Side-chain replacements in an antibody against a bacterial prolyl isomerase

The target was a bacterial peptidyl-prolyl cis-trans isomerase, an enzyme that interconverts the cis and trans forms of peptide bonds preceding proline. The site comprised a patch of strands and the surrounding loops, mixing aromatic and polar side chains with exposed backbone.

Target sequence: MNEATSSTQPPTANSSRKFDKFPGVLPLDQLRNRTALIKTNKGGISIEFFGSEAPKAVSNFIFLAKNGFYDGLTFHRREEGFVIQGGDPAGNGSGGPGYQFEDEPVTRNYDRGIVAMANAGSNTNGSQFFIMLADNSTLPKNYTIFGKVTSGMNVVDQIKVGDKMEKISIN

The binder was an antibody Fv with a heavy chain (HC) and a light chain (LC).

Starting sequences: VH: QITLKESGPTLVKPTQTLTLTCTVSGFSLRSYRINWIRQPPGKALEWLGVIWGDDNKYYNAAFMSRLTITKDNSKNQVVLTMNNMDPVDTATYYCARQAAAAPGHEDFYWGQGTLVTVSS VL: DIQMTQSPSSLSASVGDRVTITCKASQDIRAFLAWYQQKPGKAPKLLIYDAQLRRTGVPDRFSGSGYGTDFTFTISSLQPEDIATYFCQQQTSYPYTFGQGTKLEIK

Folding the sequences together gives this model.
Amino acid sequence: MNEATSSTQPPTANSSRKFDKFPGVLPLDQLRNRTALIKTNKGGISIEFFGSEAPKAVSNFIFLAKNGFYDGLTFHRREEGFVIQGGDPAGNGSGGPGYQFEDEPVTRNYDRGIVAMANAGSNTNGSQFFIMLADNSTLPKNYTIFGKVTSGMNVVDQIKVGDKMEKISIN
Amino acid sequence: QITLKESGPTLVKPTQTLTLTCTVSGFSLRSYRINWIRQPPGKALEWLGVIWGDDNKYYNAAFMSRLTITKDNSKNQVVLTMNNMDPVDTATYYCARQAAAAPGHEDFYWGQGTLVTVSS
Amino acid sequence: DIQMTQSPSSLSASVGDRVTITCKASQDIRAFLAWYQQKPGKAPKLLIYDAQLRRTGVPDRFSGSGYGTDFTFTISSLQPEDIATYFCQQQTSYPYTFGQGTKLEIK
């Protein structure tokens, strides 16, 4: 007689992580002053979001993080002196969340610690993102910047291909 | 050590179906996109279509009614099928590897191509 | 479809000259543009990607610039081995489209 009606089960990671559409843009008061903690097997990475500059990309990252989309996903690419890249449910650069969404204007430089969306051409943002390992003044402004690392660049510097994002907490 | 090699018939008669196979090595078809591009003699390159690592396919609308791209990840093969060939389809056909999503990785790595002549 | 208009269609220059080729997109492609070299009977060879980034192993006399719709490819000091056809490709949206090409010859 003890049927629980709770529906707060956390999302489970599996090979069928897909959503049917972009989740929409959060109200500005839910984008302002937001941060993330990415807990990895190498330690924590804290990110400040640029919610006013990239409301779509920030809303997307928050949505995916809160639904457990990134839990257990890897950094599948590391280029020394350039970037680490992750957030692909396929683990190899070929996947995404089941939808794509528009680019947003790039108003900053790609400095060390910048967090930006990977893409495969205009308006093809999904779930993959990268973190700059060093300043790069030659990378064209093709990739929406949505945040920066505020602590844990030492962890970022130690990330190797296959290291996992265990949990992403939004605050 | 990355290679792509196009193989299939070099002569096709009008109305016949062309089947070309791109055999790859040095990378996984699960991780990269394979594009098909052709070049008629003395003319510009024409993009035909692409198959993604997760099997999504996109075709150039000009060819999509007669074009099919498939792959077998275990055999490292991507297959182009083009129905109802016409002499204007005479071209060198290329397959090309493309990174799936990358800042600084927009790398089309091309096969050597195969000339297909369509004539009676 | 995004039309890529390339000019000039052909060009003759002397060894040591600076060579400039332009490519115009019919709509904004940001910097999703590549430049290729193609020698007779050979597959295209990628030289420049993302409008301005040189592929590993490409000599530094080759460069690219531009953003949006107007792009420029430059050979700073032409060498004899640079005889080829050069063309641009937009990589922003399907179908990917190519410029008509510039045939470069040495005087």
């Amino acid at each position: 007689m003890n049927e629980a009606t709770s529906s707060t089960q956390p999302p489970t990671a599996n090979s069928s992580r897909k959503f049917d559409k972009f989740p929409g843009v959060l109200p500005l008061d839910q984008l302002r002053n937001r941060t993330a903690l990415i807990k990895t097997n190498k330690g924590g990475i804290s990110i400040e979001f640029f919610g006013s500059e990239a409301p779509k990309a920030v809303s997307n990252f928050i949505f995916l993080a809160k639904n457990g989309f990134y839990d257990g996903l890897t950094f599948h690419r590391r280029e020394e002196g350039f970037v680490i890249q992750g957030g692909d449910p396929a683990g190899n650069g070929s996947g995404g969340p089941g939808y794509q969404f528009e680019d947003e204007p790039v108003t900053r430089n790609y400095d060390r610690g910048i967090v930006a969306m990977a893409n495969a051409g205009s308006n093809t943002n999904g779930s993959q993102f990268f973190i700059m390992l060093a300043d790069n003044s030659t990378l064209p402004k093709n990739y929406t910047i949505f945040g920066k690392v505020t602590s844990g660049m030492n962890v970022v510097d130690q990330i190797k291909v296959g290291d996992k994002m265990e949990k992403i907490s939004i605050n | 050590q990355i290679t792509l090699k196009e193989s299939g018939p070099t002569l096709v008669k009008p109305t016949q179906t062309l089947t070309l196979t791109c055999t790859v090595s040095g990378f996984s078809l699960r991780s990269y996109r394979i594009n098909w591009i052709r070049q008629p003699p003395g003319k510009a390159l024409e993009w035909l279509g692409v198959i993604w690592g997760d099997d999504n396919k996109y075709y150039n609308a000009a060819f999509m009614s007669r074009l099919t791209i498939t792959k077998d990840n275990s055999k490292n093969q991507v297959v182009l099928t083009m129905n109802n060939m016409d002499p204007v389809d005479t071209a060198t056909y290329y397959c090309a590897r493309q990174a799936a999503a990358a800042p600084g990785h927009e790398d089309f790595y091309w096969g050597q191509g195969t000339l297909v002549t369509v004539s009676s | 479809d995004i039309q890529m208009t390339q000019s000039p269609s052909s060009l003759s220059a002397s060894v040591g000259d600076r060579v400039t080729i332009t490519c115009k997109a019919s709509q904004d492609i940001r910097a999703f543009l590549a430049w290729y070299q193609q020698k007779p009977g050979k597959a295209p060879k990628l030289l420049i990607y993302d409008a301005q980034l040189r592929r590993t192993g490409v000599p530094d006399r080759f460069s690219g610039s531009g953003y949006g719709t107007d792009f420029t490819f430059t050979i700073s000091s032409l060498q004899p081995e640079d005889i080829a056809t050069y063309f641009c490709q937009q990589q922003t949206s399907y179908p990917y489209t190519f410029g008509q090409g510039t045939k470069l010859e040495i005087k």

Binder residues carry HC or LC, and numbering runs sequentially along each chain rather than by an antibody scheme. All structures and binding effects here were computed, not measured. Each variant was built from, and compared with, the best design so far, called the incumbent.

As a result of LC Phe32→Tyr, predicted affinity decreased. In CDR-L1, the phenylalanine had rested against target Asn119, Gly121 and Asn142. Tyrosine adds only a hydroxyl, which may have been hard to accommodate between these loops, but the variant could not be modelled reliably enough to tell. Phenylalanine stayed.

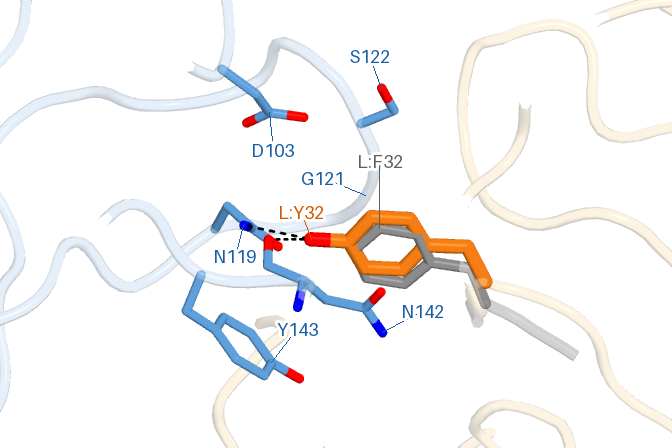
LC Phe32→Tyr, with the old side chain in gray, the new in orange, and target residues including Asn119, Gly121 and Asn142 in blue. Throughout, dashed lines are the polar contacts of just the one model drawn; the description keeps to bonds found in a majority of the models.

Checked in silico, HC Ala100→Pro looked like a large upgrade. This CDR-H3 alanine had lain against target Gly93 and Ser94. Proline touched only Gly93, and LC Arg30 lost its hydrogen bond to the backbone of target Lys141, so the contacts did not explain the gain. Proline restricts backbone rotation and may have held the loop in a shape suited to binding. The variant became the incumbent.

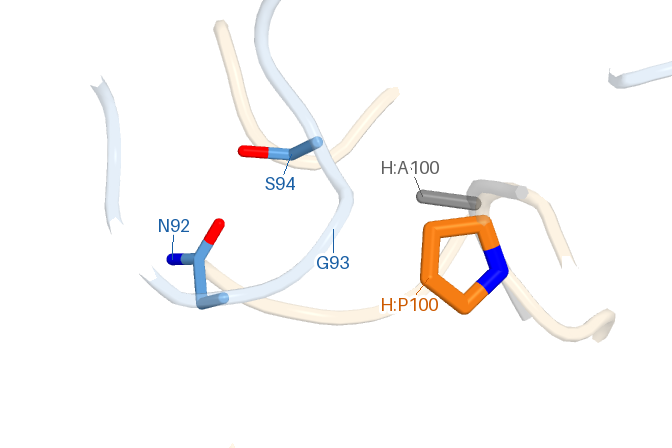
HC Ala100→Pro beside target Asn92, Gly93 and Ser94.

The LC Thr92→Asn variant was predicted to be much the stronger binder. In CDR-L3, threonine had hydrogen-bonded to both the backbone and side chain of target Ser122, whereas asparagine bonded to the side chain. Elsewhere, HC Trp52 gained contact with target Ala120, while hydrogen bonds from HC Arg30 to target Ser94 and from LC Asp50 to target Tyr143 disappeared. The amide may have met the serine with better geometry, letting the Fv settle differently. The replacement was carried forward.

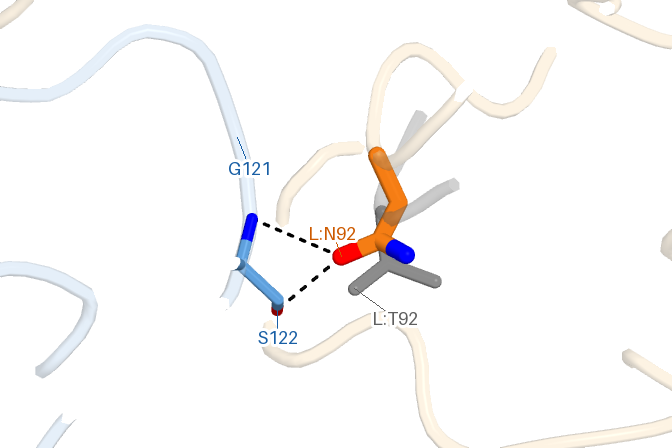
LC Thr92→Asn beside target Gly121 and Ser122.

With HC Arg30→Asn installed, the Fv was predicted to be a roughly equivalent binder. Both residues at this CDR-H1 position hydrogen-bonded to target Asn92 through their own backbone, which probably explains why side-chain length and charge mattered little. The incumbent kept arginine.

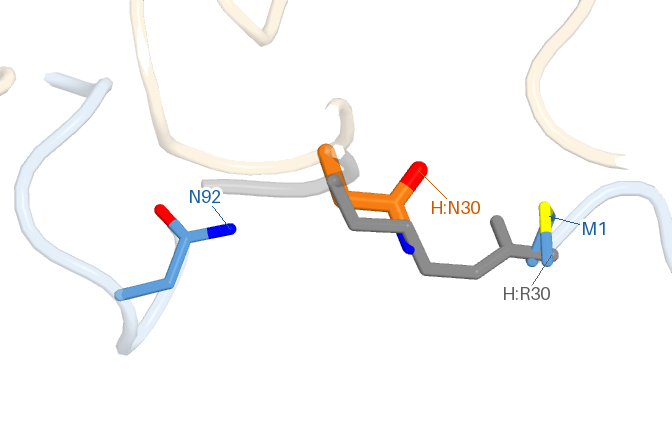
HC Arg30→Asn with target Met1 and Asn92.

As a result of LC Pro95→Gln, computed affinity fell sharply. This CDR-L3 proline had made no consistent contact with the target, and the variant's placement was too uncertain to interpret. Proline here commonly supports the fold of the loop in kappa light chains, so the cost may have been structural. The incumbent stood.

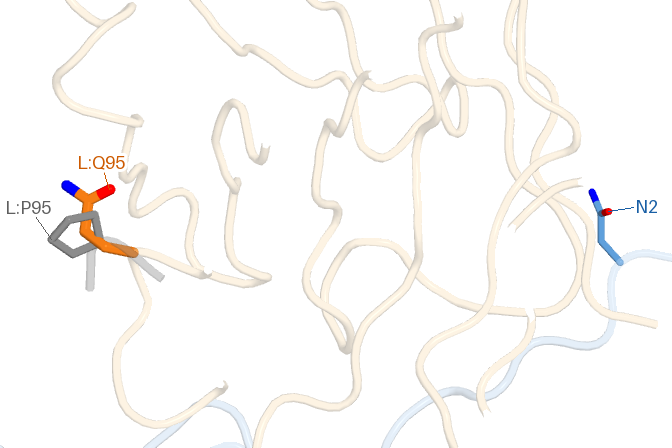
LC Pro95→Gln with target Asn2.

In silico, LC Pro95→Thr looked like a large downgrade. Neither residue engaged the target steadily, but contacts shifted elsewhere. CDR-H1 rearranged its hydrogen bonds and HC Ala102 met target Arg77, while HC Trp52 and LC Arg30 lost their packing against target Ala120 and Asp103, respectively. Since glutamine had also fared badly, proline's constraint on the backbone was the likeliest missing ingredient. Proline was retained.

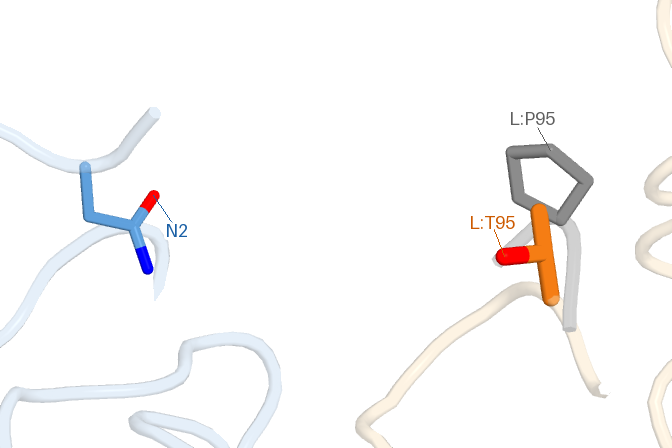
LC Pro95→Thr with target Asn2.

Built from the incumbent, the LC Tyr94→Ile variant was the weaker binder in the prediction. Neither side chain at this CDR-L3 position held a lasting target contact, although HC Trp52 again parted from target Ala120. The aromatic ring may have supported neighbouring binder loops in a way that branched isoleucine could not. Tyrosine stayed.

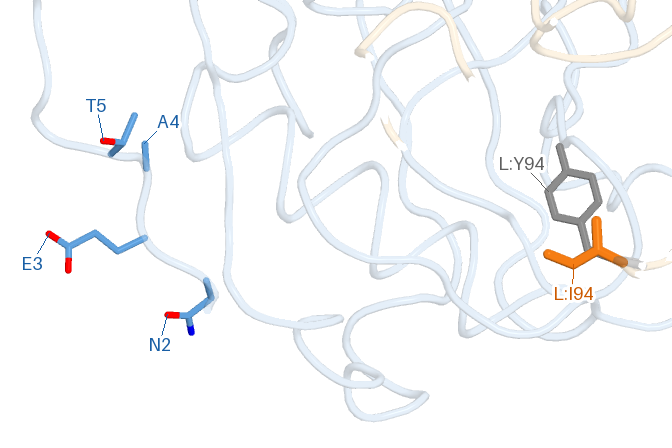
LC Tyr94→Ile with target Asn2, Glu3, Ala4 and Thr5.

With HC Pro103→Ala installed, the Fv was expected to be a far inferior binder. This CDR-H3 proline had nestled against target Phe82, Phe130, Leu139 and Tyr143, its backbone hydrogen-bonded to target Arg77. Alanine preserved that bond but reached only Phe130, and HC His105 stopped packing against Arg77. New backbone bonds from HC Ala101 to target Gln85 and from HC Gly104 to target Tyr143 apparently could not make up for poorer coverage of the hydrophobic pocket. The replacement was dropped.

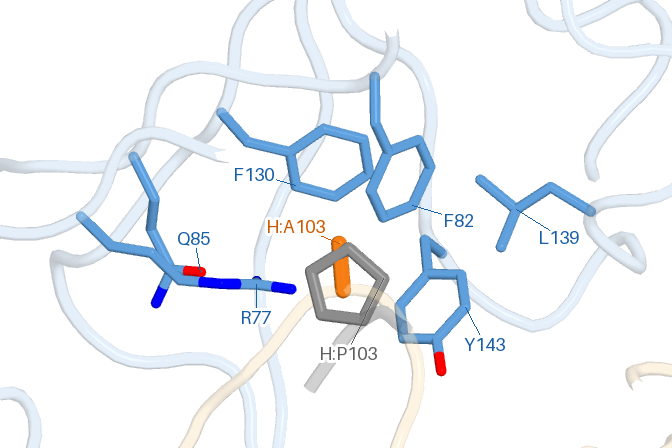
HC Pro103→Ala among target Arg77, Phe82, Phe130, Leu139 and Tyr143.

Following HC Ser31→Tyr, predicted affinity decreased greatly. Both residues at this CDR-H1 position leaned on target Asn92, but the variant lost the contact between HC Trp52 and target Ala120. The bulky ring found no additional partner and may have disturbed the seating of the heavy chain. Serine remained.

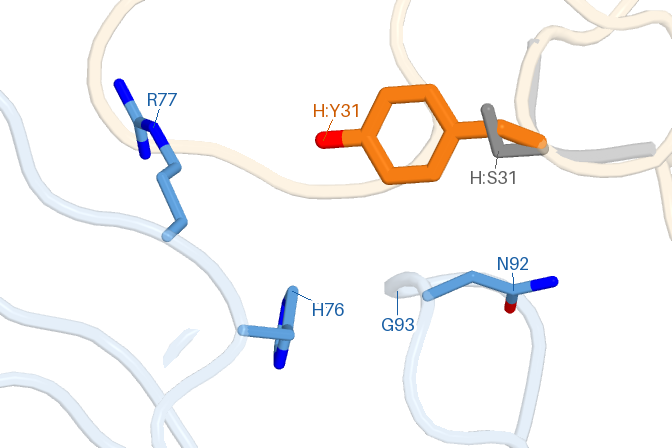
HC Ser31→Tyr with target His76, Arg77, Asn92 and Gly93.

Checked computationally, HC Trp52→Tyr looked like a major downgrade. The CDR-H2 tryptophan had packed against target Ala120, whereas tyrosine only grazed target Ser94. HC Ser31 also lost contact with target Asn92, although LC Asp50 regained its hydrogen bond to target Tyr143. The broader indole probably spanned a gap that the smaller ring could not. The incumbent was unchanged.

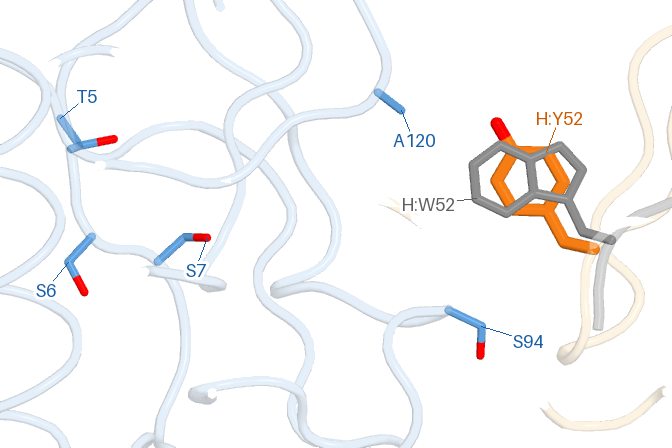
HC Trp52→Tyr with target residues including Ser94 and Ala120.

The HC Ala101→Tyr variant was computed to be the stronger binder. In CDR-H3, alanine had only brushed target Arg77, Gln85, Gly93, Asn119 and Gln128. Tyrosine packed against target Ala118, Asn119 and Gln128, suggesting that it filled space the methyl group had left empty. A flat ring can lie against amide groups, so it can suit even a fairly polar recess. This variant became the incumbent.

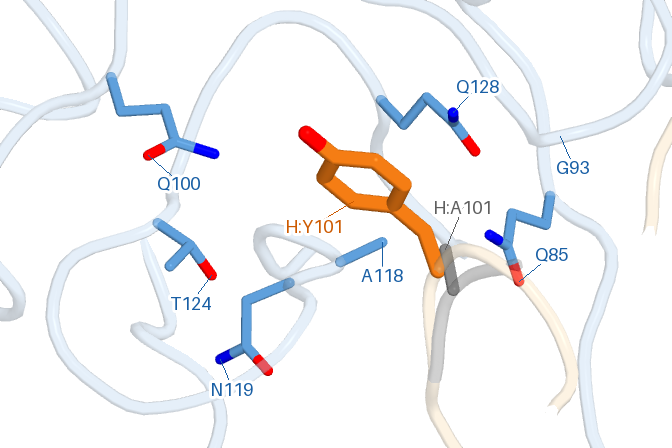
HC Ala101→Tyr among target Gln85, Ala118, Asn119 and Gln128.

With HC Pro103→Tyr in place, the Fv was predicted to be an inferior binder. Proline had contacted target Phe82, Phe130 and Tyr143. Tyrosine kept the phenylalanines, left Tyr143 and spread onto target Arg77, Glu79 and Val83, bonding to Arg77 through its side chain instead of its backbone. Some contacts appeared elsewhere, but HC Ala102 and HC His105 lost their packing against target Tyr143 and Arg77, respectively. The compact, rigid proline seemingly fitted better despite its shorter reach, and it was kept.

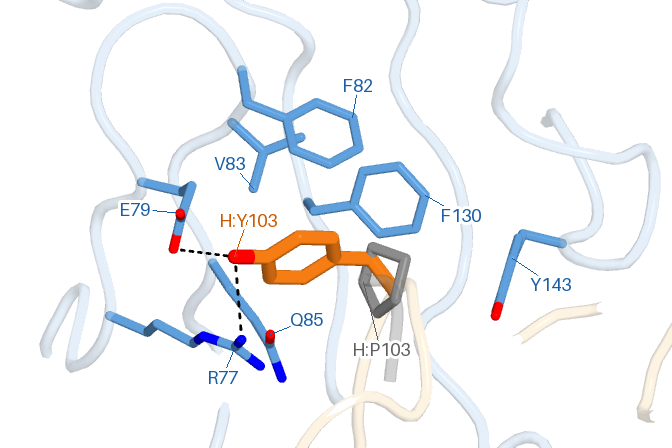
HC Pro103→Tyr among target Arg77, Glu79, Phe82, Val83 and Phe130.

As a result of LC Ala31→Val, modelled affinity dropped steeply. This CDR-L1 alanine had touched target Pro140 while its backbone hydrogen-bonded to target Asn142. Valine kept only the Pro140 contact. LC Leu53 also separated from target Thr138, and the framework residue LC Tyr67 lost its hold on target Lys141. The branched side chain probably pushed the light chain away from this target loop. Alanine stayed.

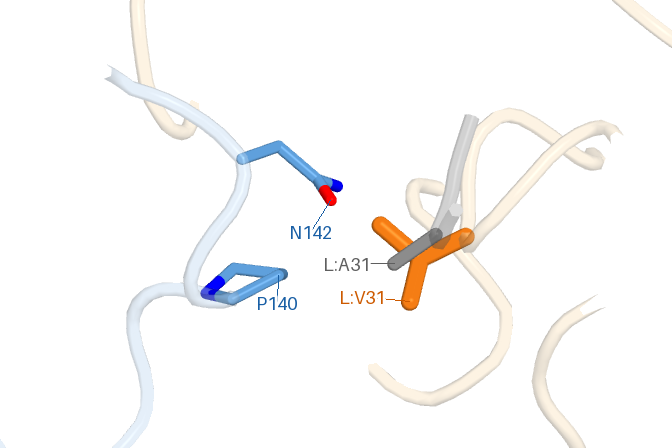
LC Ala31→Val beside target Pro140 and Asn142.

In silico, HC Tyr101→Gly looked like a severe downgrade. It removed the ring that had lain against target Ala118, Asn119 and Gln128, and no dependable bound structure emerged for the variant. An emptied recess and a more flexible CDR-H3 were both plausible costs. The incumbent retained tyrosine.

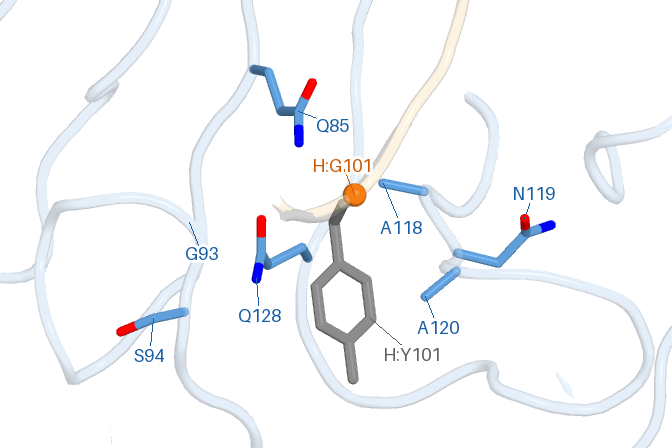
HC Tyr101→Gly with target Ala118, Asn119 and Gln128.

The HC Tyr101→His variant was predicted to be neither clearly stronger nor weaker. Histidine gave up target Ala118 but still packed against Asn119 and Gln128, and it formed hydrogen bonds with target Gln85, Gln128 and the Gly93 backbone. HC Trp52 also reached target Ser94. The added polar bonds may have balanced the smaller ring and the cost of stripping water from it. Tyrosine remained in the incumbent.

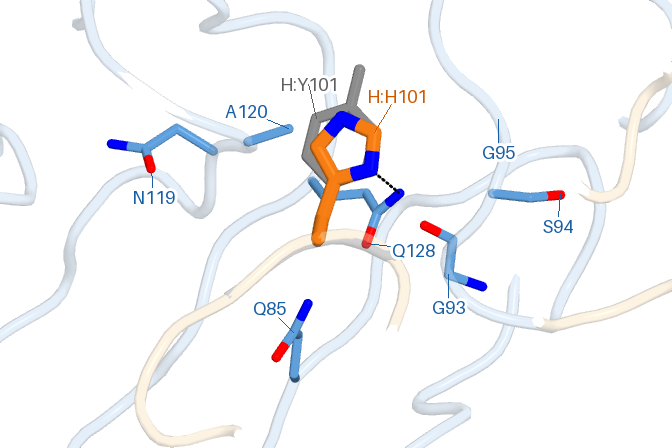
HC Tyr101→His among target Gln85, Gly93, Asn119 and Gln128.

With LC Phe32→Asn installed, the Fv was expected to be an inferior binder. Phenylalanine had covered target Gly121 and Asn142. Asparagine instead hydrogen-bonded to Asn142, and LC Asn92 added a bond to the backbone of target Ser122. Together with the tyrosine result, this suggested that the position favored a ring without a polar group. Phenylalanine was kept.

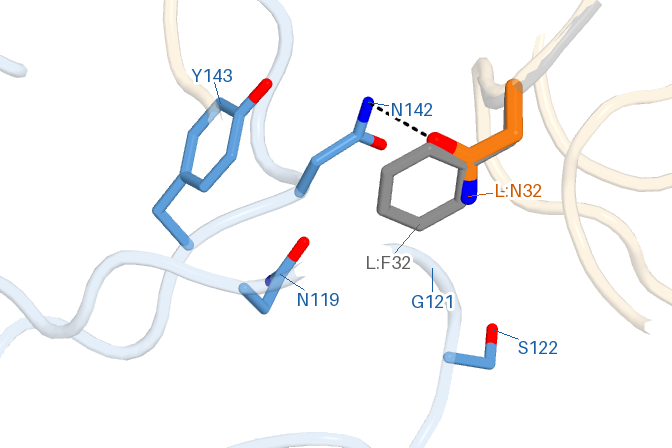
LC Phe32→Asn with target Gly121, Ser122 and Asn142.

As a result of LC Asn92→Gln, predicted affinity decreased greatly. In this incumbent, asparagine had bonded to target Ser122 both through the side chain and backbone to backbone. Glutamine kept a side-chain bond and packed against the serine, but lost the backbone pairing. New hydrogen bonds elsewhere, to target Ser122, Thr124 and Tyr143, did not compensate. With threonine also less favorable, the position seemed to need an amide of just asparagine's length. The replacement was dropped.

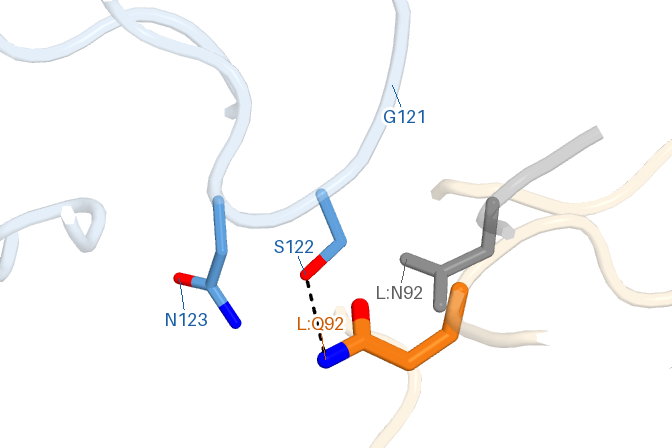
LC Asn92→Gln beside target Gly121, Ser122 and Asn123.

The best design overall had these sequences: VH: QITLKESGPTLVKPTQTLTLTCTVSGFSLRSYRINWIRQPPGKALEWLGVIWGDDNKYYNAAFMSRLTITKDNSKNQVVLTMNNMDPVDTATYYCARQAPYAPGHEDFYWGQGTLVTVSS VL: DIQMTQSPSSLSASVGDRVTITCKASQDIRAFLAWYQQKPGKAPKLLIYDAQLRRTGVPDRFSGSGYGTDFTFTISSLQPEDIATYFCQQQNSYPYTFGQGTKLEIK

It carried HC Ala100→Pro, HC Ala101→Tyr and LC Thr92→Asn. It was predicted to bind far better than the starting Fv, and its interface was modelled with confidence.

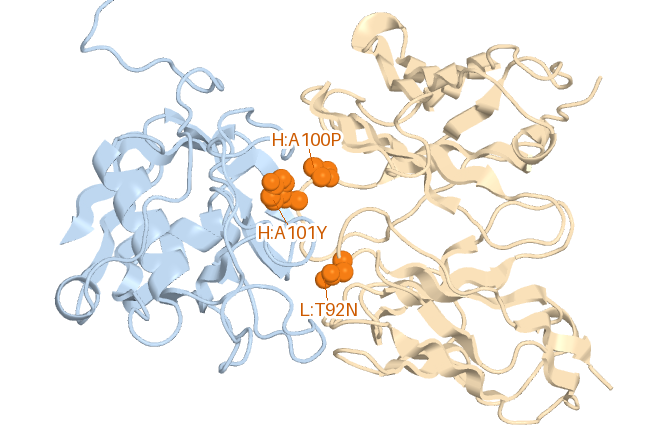
The whole final complex, with the target in pale blue, the binder in pale orange and the side chains that differ from the start as orange spheres.

Against this target, the predictions favored an interface centred on CDR-H3. That meant proline at HC 100 beside target Gly93 and Ser94, a tyrosine or histidine ring at HC 101 against target Asn119 and Gln128, and proline at HC 103 in the pocket of target Phe82, Phe130 and Tyr143. Around this core, they favored tryptophan at HC 52 against target Ala120, phenylalanine at LC 32 over target Gly121 and Asn142, and asparagine at LC 92 paired with target Ser122. HC 30, which bonded through its backbone, accepted either arginine or asparagine.

The predictions argued against enlarging HC Ser31 or LC Ala31, removing the ring at HC 101, or lengthening the amide at LC 92. They also favored preserving LC Tyr94 and LC Pro95, although neither touched the target steadily. Extra hydrogen bonds were no reliable guide to better predicted binding, which appeared to depend more on close fit and well-supported loops.